The target is a MoaF-like domain-containing protein.

Target sequence: MTAALPGFAGRTYLFEVDNGAAFRNSYSADGTRLRWEGLGESAGQYEDVPLHTAAIAPGIWFISWTERSGITVSHVMDLNSLTVKVFWTWEGETGRVGELHTGTLTPA

Starting minibinder: NEVAERIKQSDPEKRARVRRRMRALIARDVRRGATEETKERLRRELNDLLERNFGIEEDVFAGMSLSEMHAEVERLFQ

The predicted pose of the binder on its target:
Amino acid sequence: MTAALPGFAGRTYLFEVDNGAAFRNSYSADGTRLRWEGLGESAGQYEDVPLHTAAIAPGIWFISWTERSGITVSHVMDLNSLTVKVFWTWEGETGRVGELHTGTLTPA
Amino acid sequence: NEVAERIKQSDPEKRARVRRRMRALIARDVRRGATEETKERLRRELNDLLERNFGIEEDVFAGMSLSEMHAEVERLFQ
């Protein structure tokens, strides 16, 4: 029984965003960390980050992290449909800016 | 090289602030995808930061991919 682990634990996904960005996202076996890796023109970009997670509903997770650059990322991950709503923020010229996107997960 | 030496000789707090800003811009564009338009905008933004802060007028990032720009920033500010 794996009731104590989130459904993404130990899994790797191809994460494709509606703006054309793509990542290989590898979740640690205990579900507490993510290593994301940029694909295509972003090859060579990566970071291993600790996660903040909360269960929303069966198969649906709220997942957030911060990056060395100061970007913050939040996902609502729906493992039932393999979709993500993603919101990230970054430091713009005149204050924090945020962007909302959607994306899909493909098990790798 | 001449650009890296100019940066090295500048105020350490300014150098650190500019490096951090350039890293943030690159990280932003990782999330936005690397279209030709976003790459050209990023090159312009990075070159503008070099000009404003260090007086560097060369087009340092001309023709570079996103990952090449990241590597060049790390090289210049090491």
């Amino acid at each position: 029984m794996t009731a104590a682990l989130p459904g993404f634990a130990g899994r790797t996904y191809l994460f494709e965003v509606d703006n054309g960005a793509a990542f290989r996202n590898s979740y640690s076996a205990d579900g507490t960390r993510l290593r994301w890796e940029g694909l295509g023109e972003s090859a060579g970009q990566y970071e291993d980050v600790p996660l903040h997670t909360a269960a929303i509903a069966p198969g649906i997770w709220f997942i957030s992290w911060t990056e060395r650059s100061g970007i913050t990322v939040s996902h609502v991950m729906d493992l039932n449909s393999l979709t993500v709503k993603v919101f990230w923020t970054w430091e713009g010229e005149t204050g924090r800016v945020g962007e909302l996107h959607t994306g899909t997960l493909t098990p790798a | 090289n001449e650009v890296a030496e100019r940066i090295k000789q500048s105020d350490p707090e300014k150098r650190a602030r500019v490096r951090r800003r350039m890293r943030a811009l690159i990280a932003r564009d990782v999330r936005r995808g690397a279209t030709e338009e976003t790459k050209e905008r990023l090159r312009r933004e990075l070159n503008d930061l070099l000009e404003r802060n260090f007086g560097i007028e060369e087009d340092v990032f001309a023709g570079m991919s996103l990952s090449e720009m990241h590597a060049e920033v790390e090289r210049l500010f090491q």

All structures and changes in binding described here are computed predictions, not laboratory measurements.

We begin with the starting design as the reference and make L66E, replacing a helix 4 leucine that rests against target Q45. In this variant, predicted recognition of the target is poorer. No reliable bound arrangement emerges, so contacts cannot tell us why.

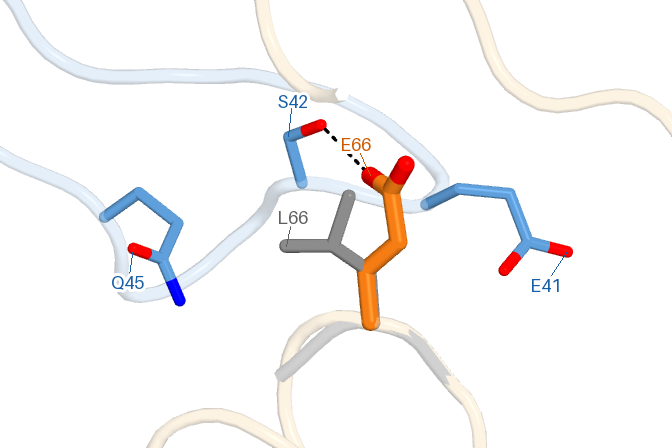
L66E near target E41, S42 and Q45, with the old side chain gray, the new one orange and target residues blue. These views use one predicted model apiece and draw its polar contacts as dashes; a bond that most other predictions lack is treated as absent in the text.

Next comes R21K/H70Y. On helix 2, R21 hydrogen-bonds to the backbone of target E91, touches G92 and forms a salt bridge with E93; on helix 4, H70 lies against target Q45 and hydrogen-bonds to it. With this pair, predicted binding comes out weaker than for the reference. The binder's placement is uncertain, and either mutation could have disturbed a hydrogen bond.

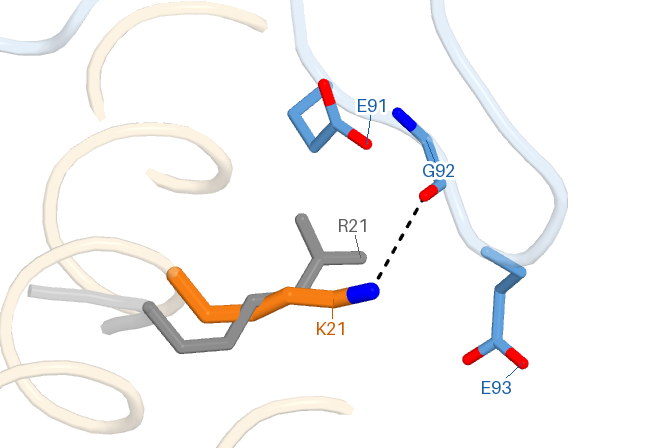
R21K beside target E91, G92 and E93.

R32N changes a helix 2 arginine that forms a salt bridge with target E99. This variant is modelled as a compromised binder, without a trustworthy complex. Asparagine is short and neutral, so it probably cannot replace that charge pairing.

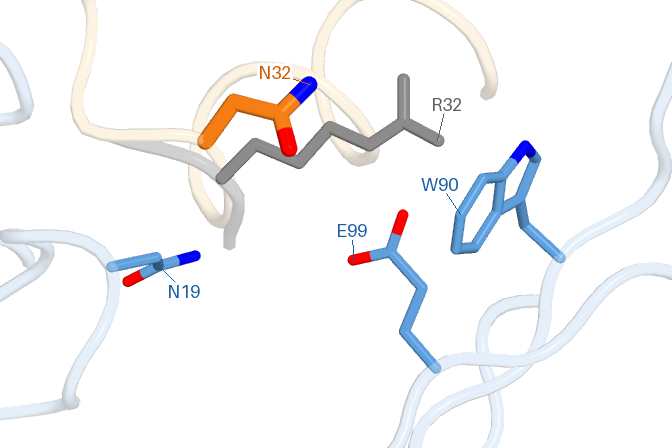
R32N with target N19, W90 and E99.

R31S alters the neighbouring arginine, which pairs with target E67, leans on W88 and makes a backbone hydrogen bond to N19. The binder is now predicted to bind far less readily. Its position is unresolved, but serine plausibly lacks both the charge for E67 and the reach for W88.

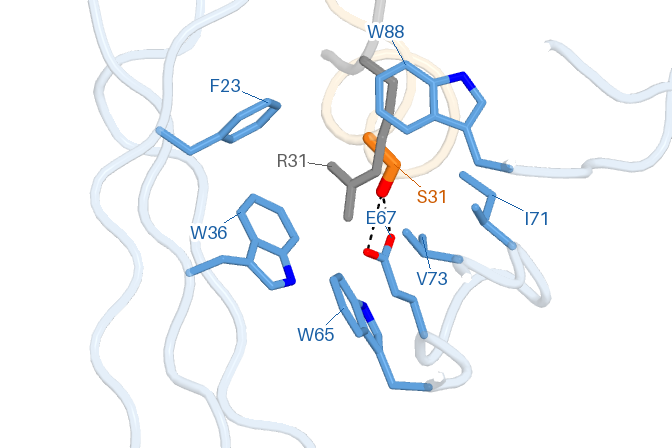
R31S among target residues including F23, E67, V73 and W88.

V30Q/K39R replaces a helix 2 valine nestled against target F23, W36 and Q45, and a helix 3 lysine paired with target E41. Under these mutations, the interface is expected to become much weaker. There is no dependable structure to inspect. A polar amide may suit the aromatic patch poorly, though the two effects cannot be separated.

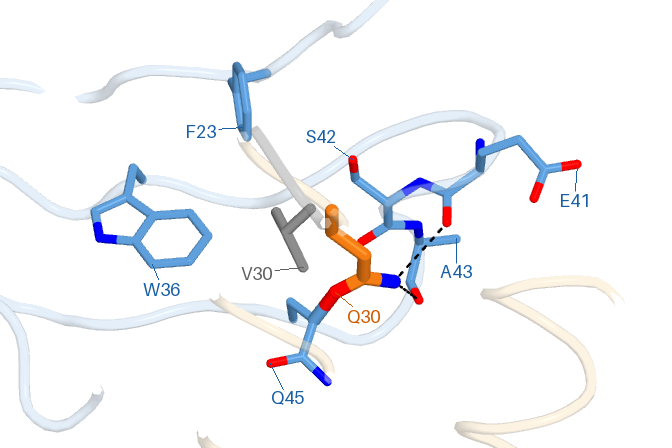
V30Q near target F23, W36, S42 and Q45.

A27M enlarges a helix 2 alanine that sits against target I71. In this variant, computed recognition is poorer, and the binder cannot be placed with confidence. There may be too little room for methionine.

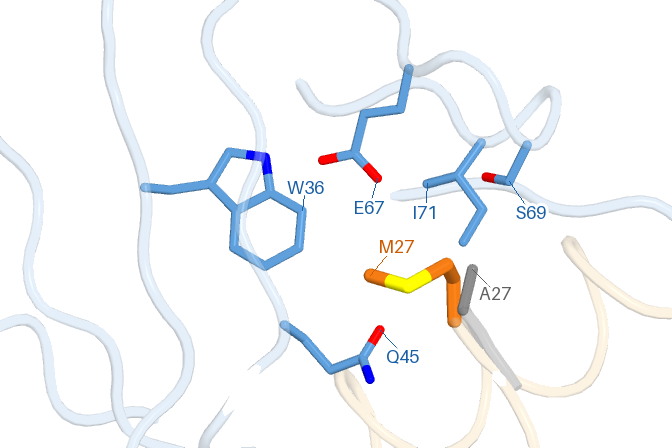
A27M with target W36, E67, S69 and I71.

R21W/R28H removes two helix 2 arginines, the first reaching target E91, G92 and E93, the second lying on target W90. With both changed, predicted binding comes out weaker than for the reference. The new contacts are unknown; rigid rings may be poor substitutes for a long, flexible cation at either site.

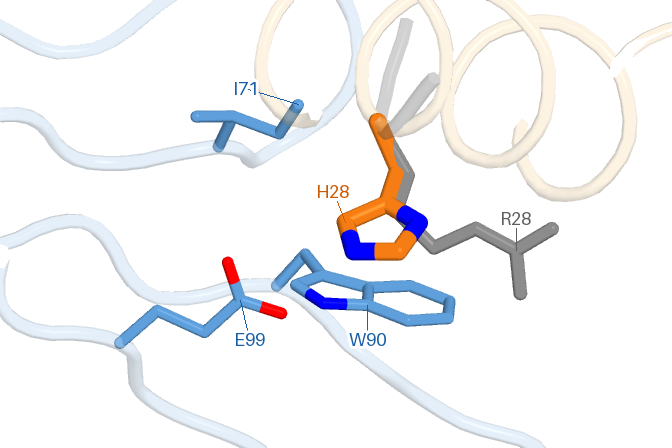
R28H near target I71, W90 and E99.

A24G/R32K changes a helix 2 alanine that grazes target S69, along with the arginine paired to target E99. The variant is modelled as a severely compromised binder with no clear placement. Glycine may destabilize the helix, or lysine may fail to reproduce arginine's geometry despite keeping its charge.

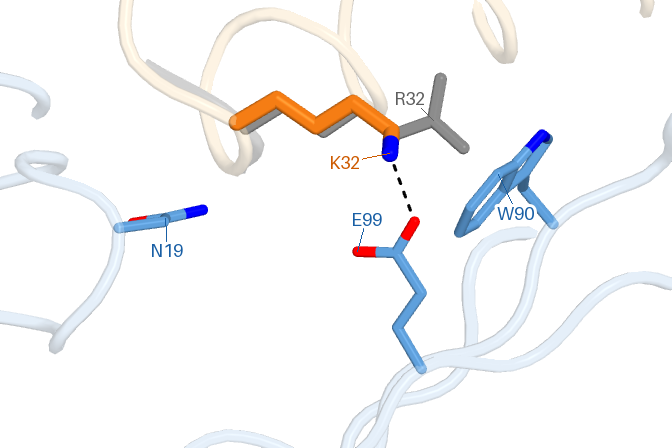
R32K beside target N19, W90 and E99.

V30E/R31K alters the valine on target F23, W36 and Q45 and the arginine on target N19, E67 and W88. The binder is now expected to bind less readily, and its bound geometry is uncertain. Burying a carboxylate among aromatic rings could be costly, as could losing arginine's flat guanidinium group.

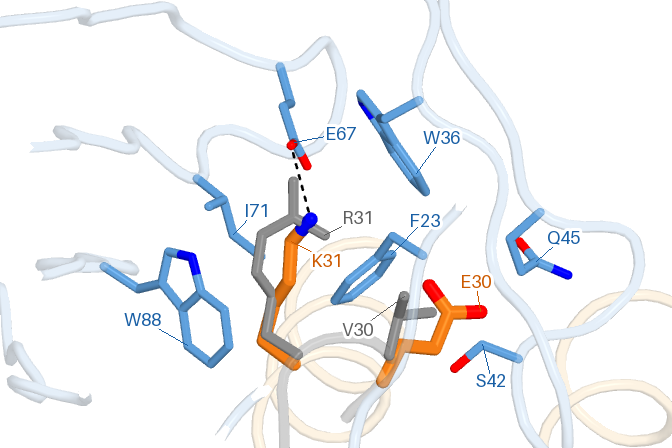
V30E/R31K among target F23, W36, Q45, E67 and W88.

K39L, still made on the starting design, replaces the lysine that forms a salt bridge with target E41. Under this mutation, the interface is predicted to become stronger. L39 only brushes that glutamate, while binder R31 gains contact with target F23. Salt bridges at the edge of an interface often contribute little, and leucine may let the helices settle more favorably. This variant becomes the reference.

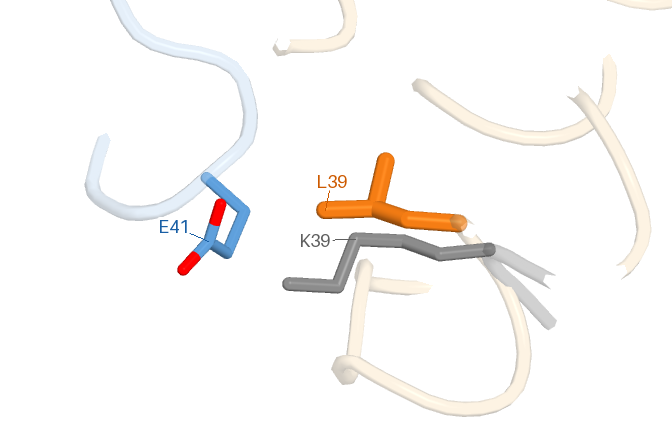
K39L beside target E41.

A24V enlarges the alanine that lightly touches target S69. In this variant, predicted recognition is better. V24 now rests on target W90, although binder R31 loses its contact with target F23. The branched, nonpolar side chain probably covers part of the indole ring that alanine could not reach. We carry A24V forward with K39L.

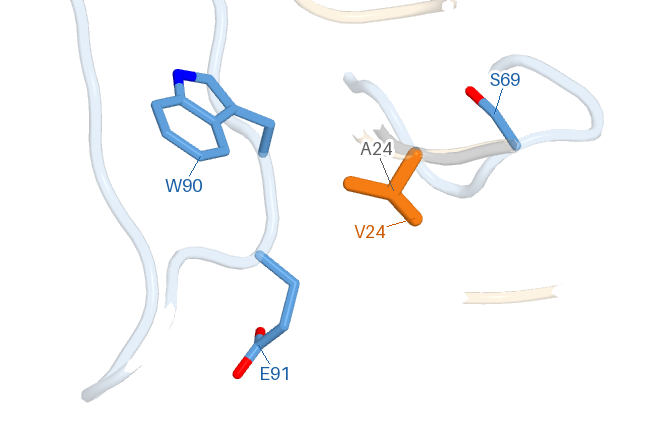
A24V with target S69, W90 and E91.

R23E/L66E changes a helix 2 arginine that skims target S69 and the leucine against target Q45. With this pair, computed binding comes out much weaker than for the reference. Binder E23 forms a salt bridge with target R68, and E66 hydrogen-bonds to target S42 and, through the backbone, to Q45. Binder S67 gains contact with target G44 but loses a hydrogen bond to Q45, and V30 loses a backbone hydrogen bond to target S42. These mixed changes do not explain so large a drop.

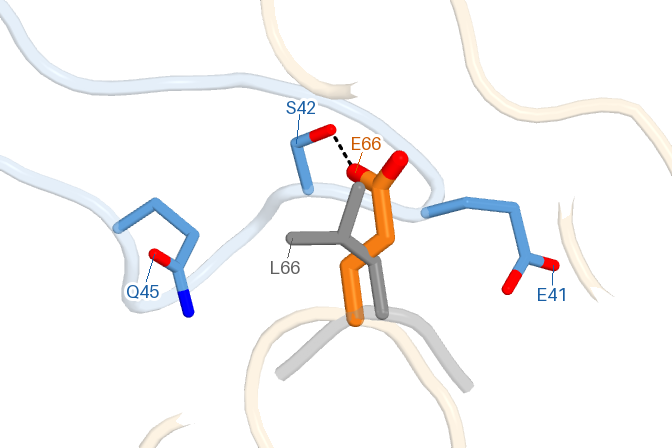
L66E near target E41, S42 and Q45.

R41E/L66E combines the same leucine mutation with a change at binder R41, a helix 3 residue with no persistent target contact. The variant is modelled as a greatly improved binder and becomes the reference. E66 now lies against both target S42 and Q45 and hydrogen-bonds to each, with a backbone bond to Q45 as well. Binder R28, V30 and R31 gain packing against target W88, S42 and F23 respectively, while the same V30 and S67 hydrogen bonds are lost as in the previous step.

The binder's new E41 has no lasting contact either, so any contribution is presumably indirect, perhaps through charge balance or helix positioning. Since L66E fared badly in two other settings, the credit belongs to the combination.

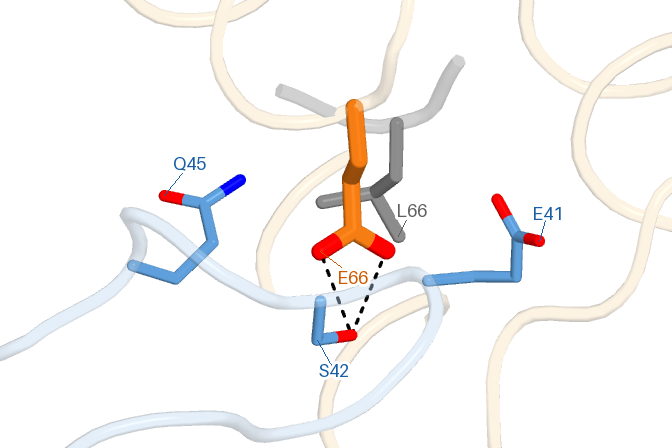
L66E with target E41, S42 and Q45.

R32Q replaces an arginine that, in this reference, lies on target W88 as well as pairing with E99. The binder is now predicted to bind less readily. Q32 merely grazes target N19 and A21, and binder R28 and R31 lose contact with target W88 and V73 respectively. As with asparagine, the missing charge and reach are likely causes.

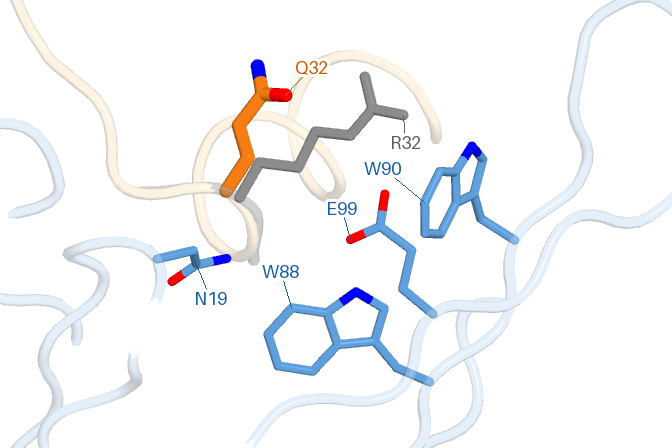
R32Q among target N19, W88, W90 and E99.

E36A removes a helix 3 glutamate that sits near another negative charge, target E41. Under this mutation, the interface is expected to become much weaker. A36 makes no sustained contact, binder R28 and R32 come away from target W88, and R31 leaves target V73. Relieving repulsion should in principle help, so E36 may have a structural role within the binder.

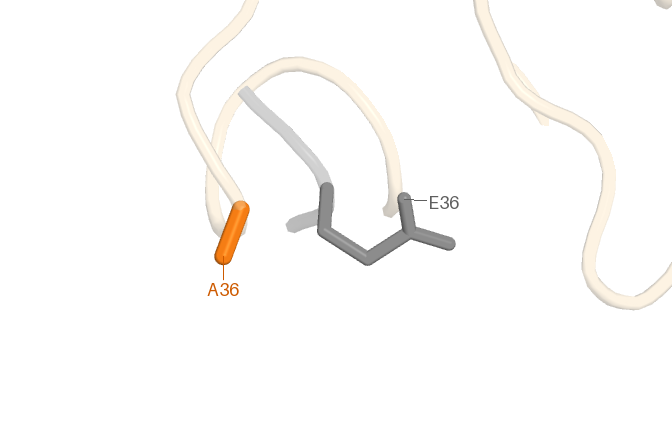
E36A, with no target residue close enough to be drawn.

V30A/R32S shortens the valine touching target F23, W36, S42 and Q45 and the arginine touching target W88 and E99. In this variant, predicted recognition is far poorer, and no credible complex results. Lost nonpolar packing and lost charge pairing may both contribute.

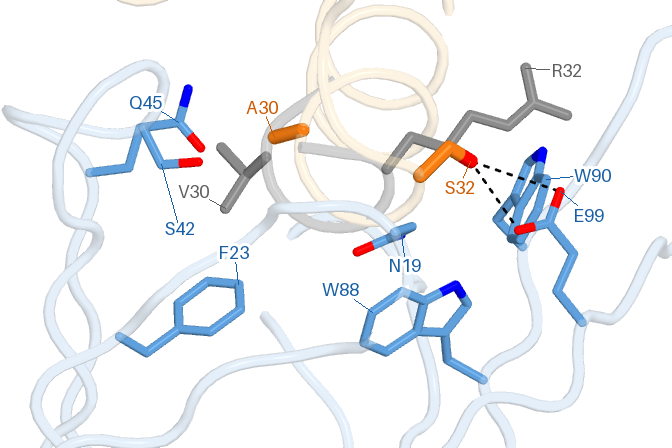
V30A/R32S near target F23, S42, Q45, W88 and E99.

E66V replaces the glutamate that hydrogen-bonds to target S42 and Q45. With valine there, computed binding comes out weaker than for the reference. V66 makes only glancing contact with target E41, S42 and Q45. Binder S67 regains its hydrogen bond to Q45 and E36 is no longer near target E41, but V30 and S67 lose packing against target S42 and G44 respectively. This suggests that glutamate's polar contacts matter in this background.

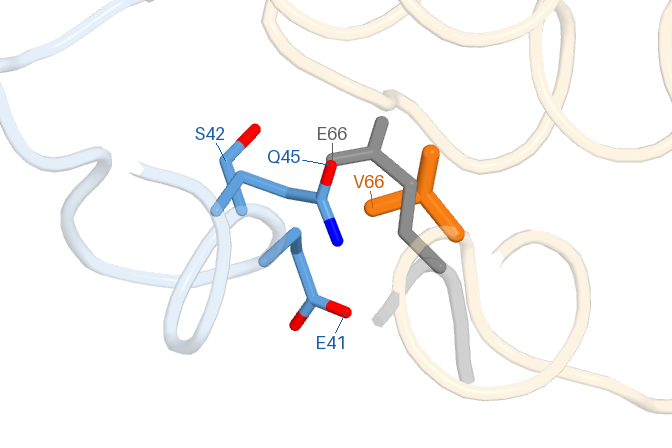
E66V beside target E41, S42 and Q45.

L39W enlarges the helix 3 leucine, which by now rests against target E41. The variant is modelled as a badly compromised binder. W39 finds no stable partner, binder R31 trades target F23 and V73 for I71, R28 leaves target W88, and E66 approaches the like charge of target E41. The bulky ring probably shifts how the binder sits.

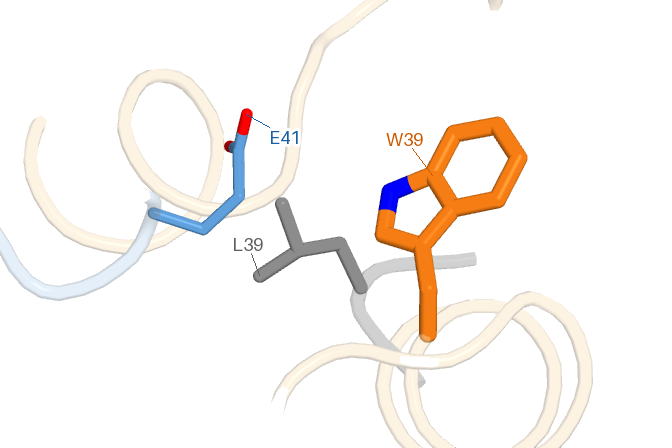
L39W beside target E41.

The best design overall is A24V/K39L/R41E/L66E, which has a confidently modelled interface and is predicted to bind far better than the start.

Final sequence: NEVAERIKQSDPEKRARVRRRMRVLIARDVRRGATEETLEELRRELNDLLERNFGIEEDVFAGMSESEMHAEVERLFQ

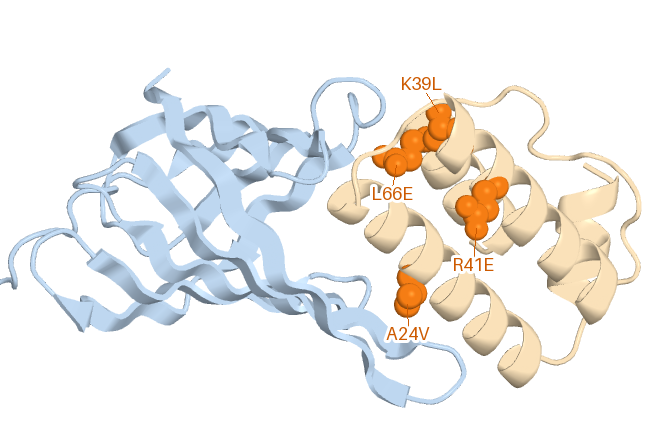
The whole final complex, with the target pale blue, the binder pale orange and side chains that differ from the start as orange spheres.

For this target, the predictions favor a helix 2 that combines compact nonpolar residues with long arginines. Binder V24 covers target W90, a small A27 fits against I71, and V30 meets F23 and W36. Binder R31 and R32 pair with target E67 and E99 while lying on W88, and R28 spans W88 and W90. Binder R21 adds a hydrogen bond to the backbone of target E91. The evidence for R21, R28 and V30 is less direct, since they were changed only in pairs.

On helix 3, the predictions favor leucine at 39 over lysine or tryptophan, and keeping E36 despite its apparent charge conflict. On helix 4, they favor hydrogen-bonding groups facing target S42 to Q45, supplied by E66, S67 and H70, although introducing E66 helped only alongside R41E. They argue against shortening or neutralizing R31 and R32, adding bulk at 27 and, more tentatively, making 30 smaller or polar.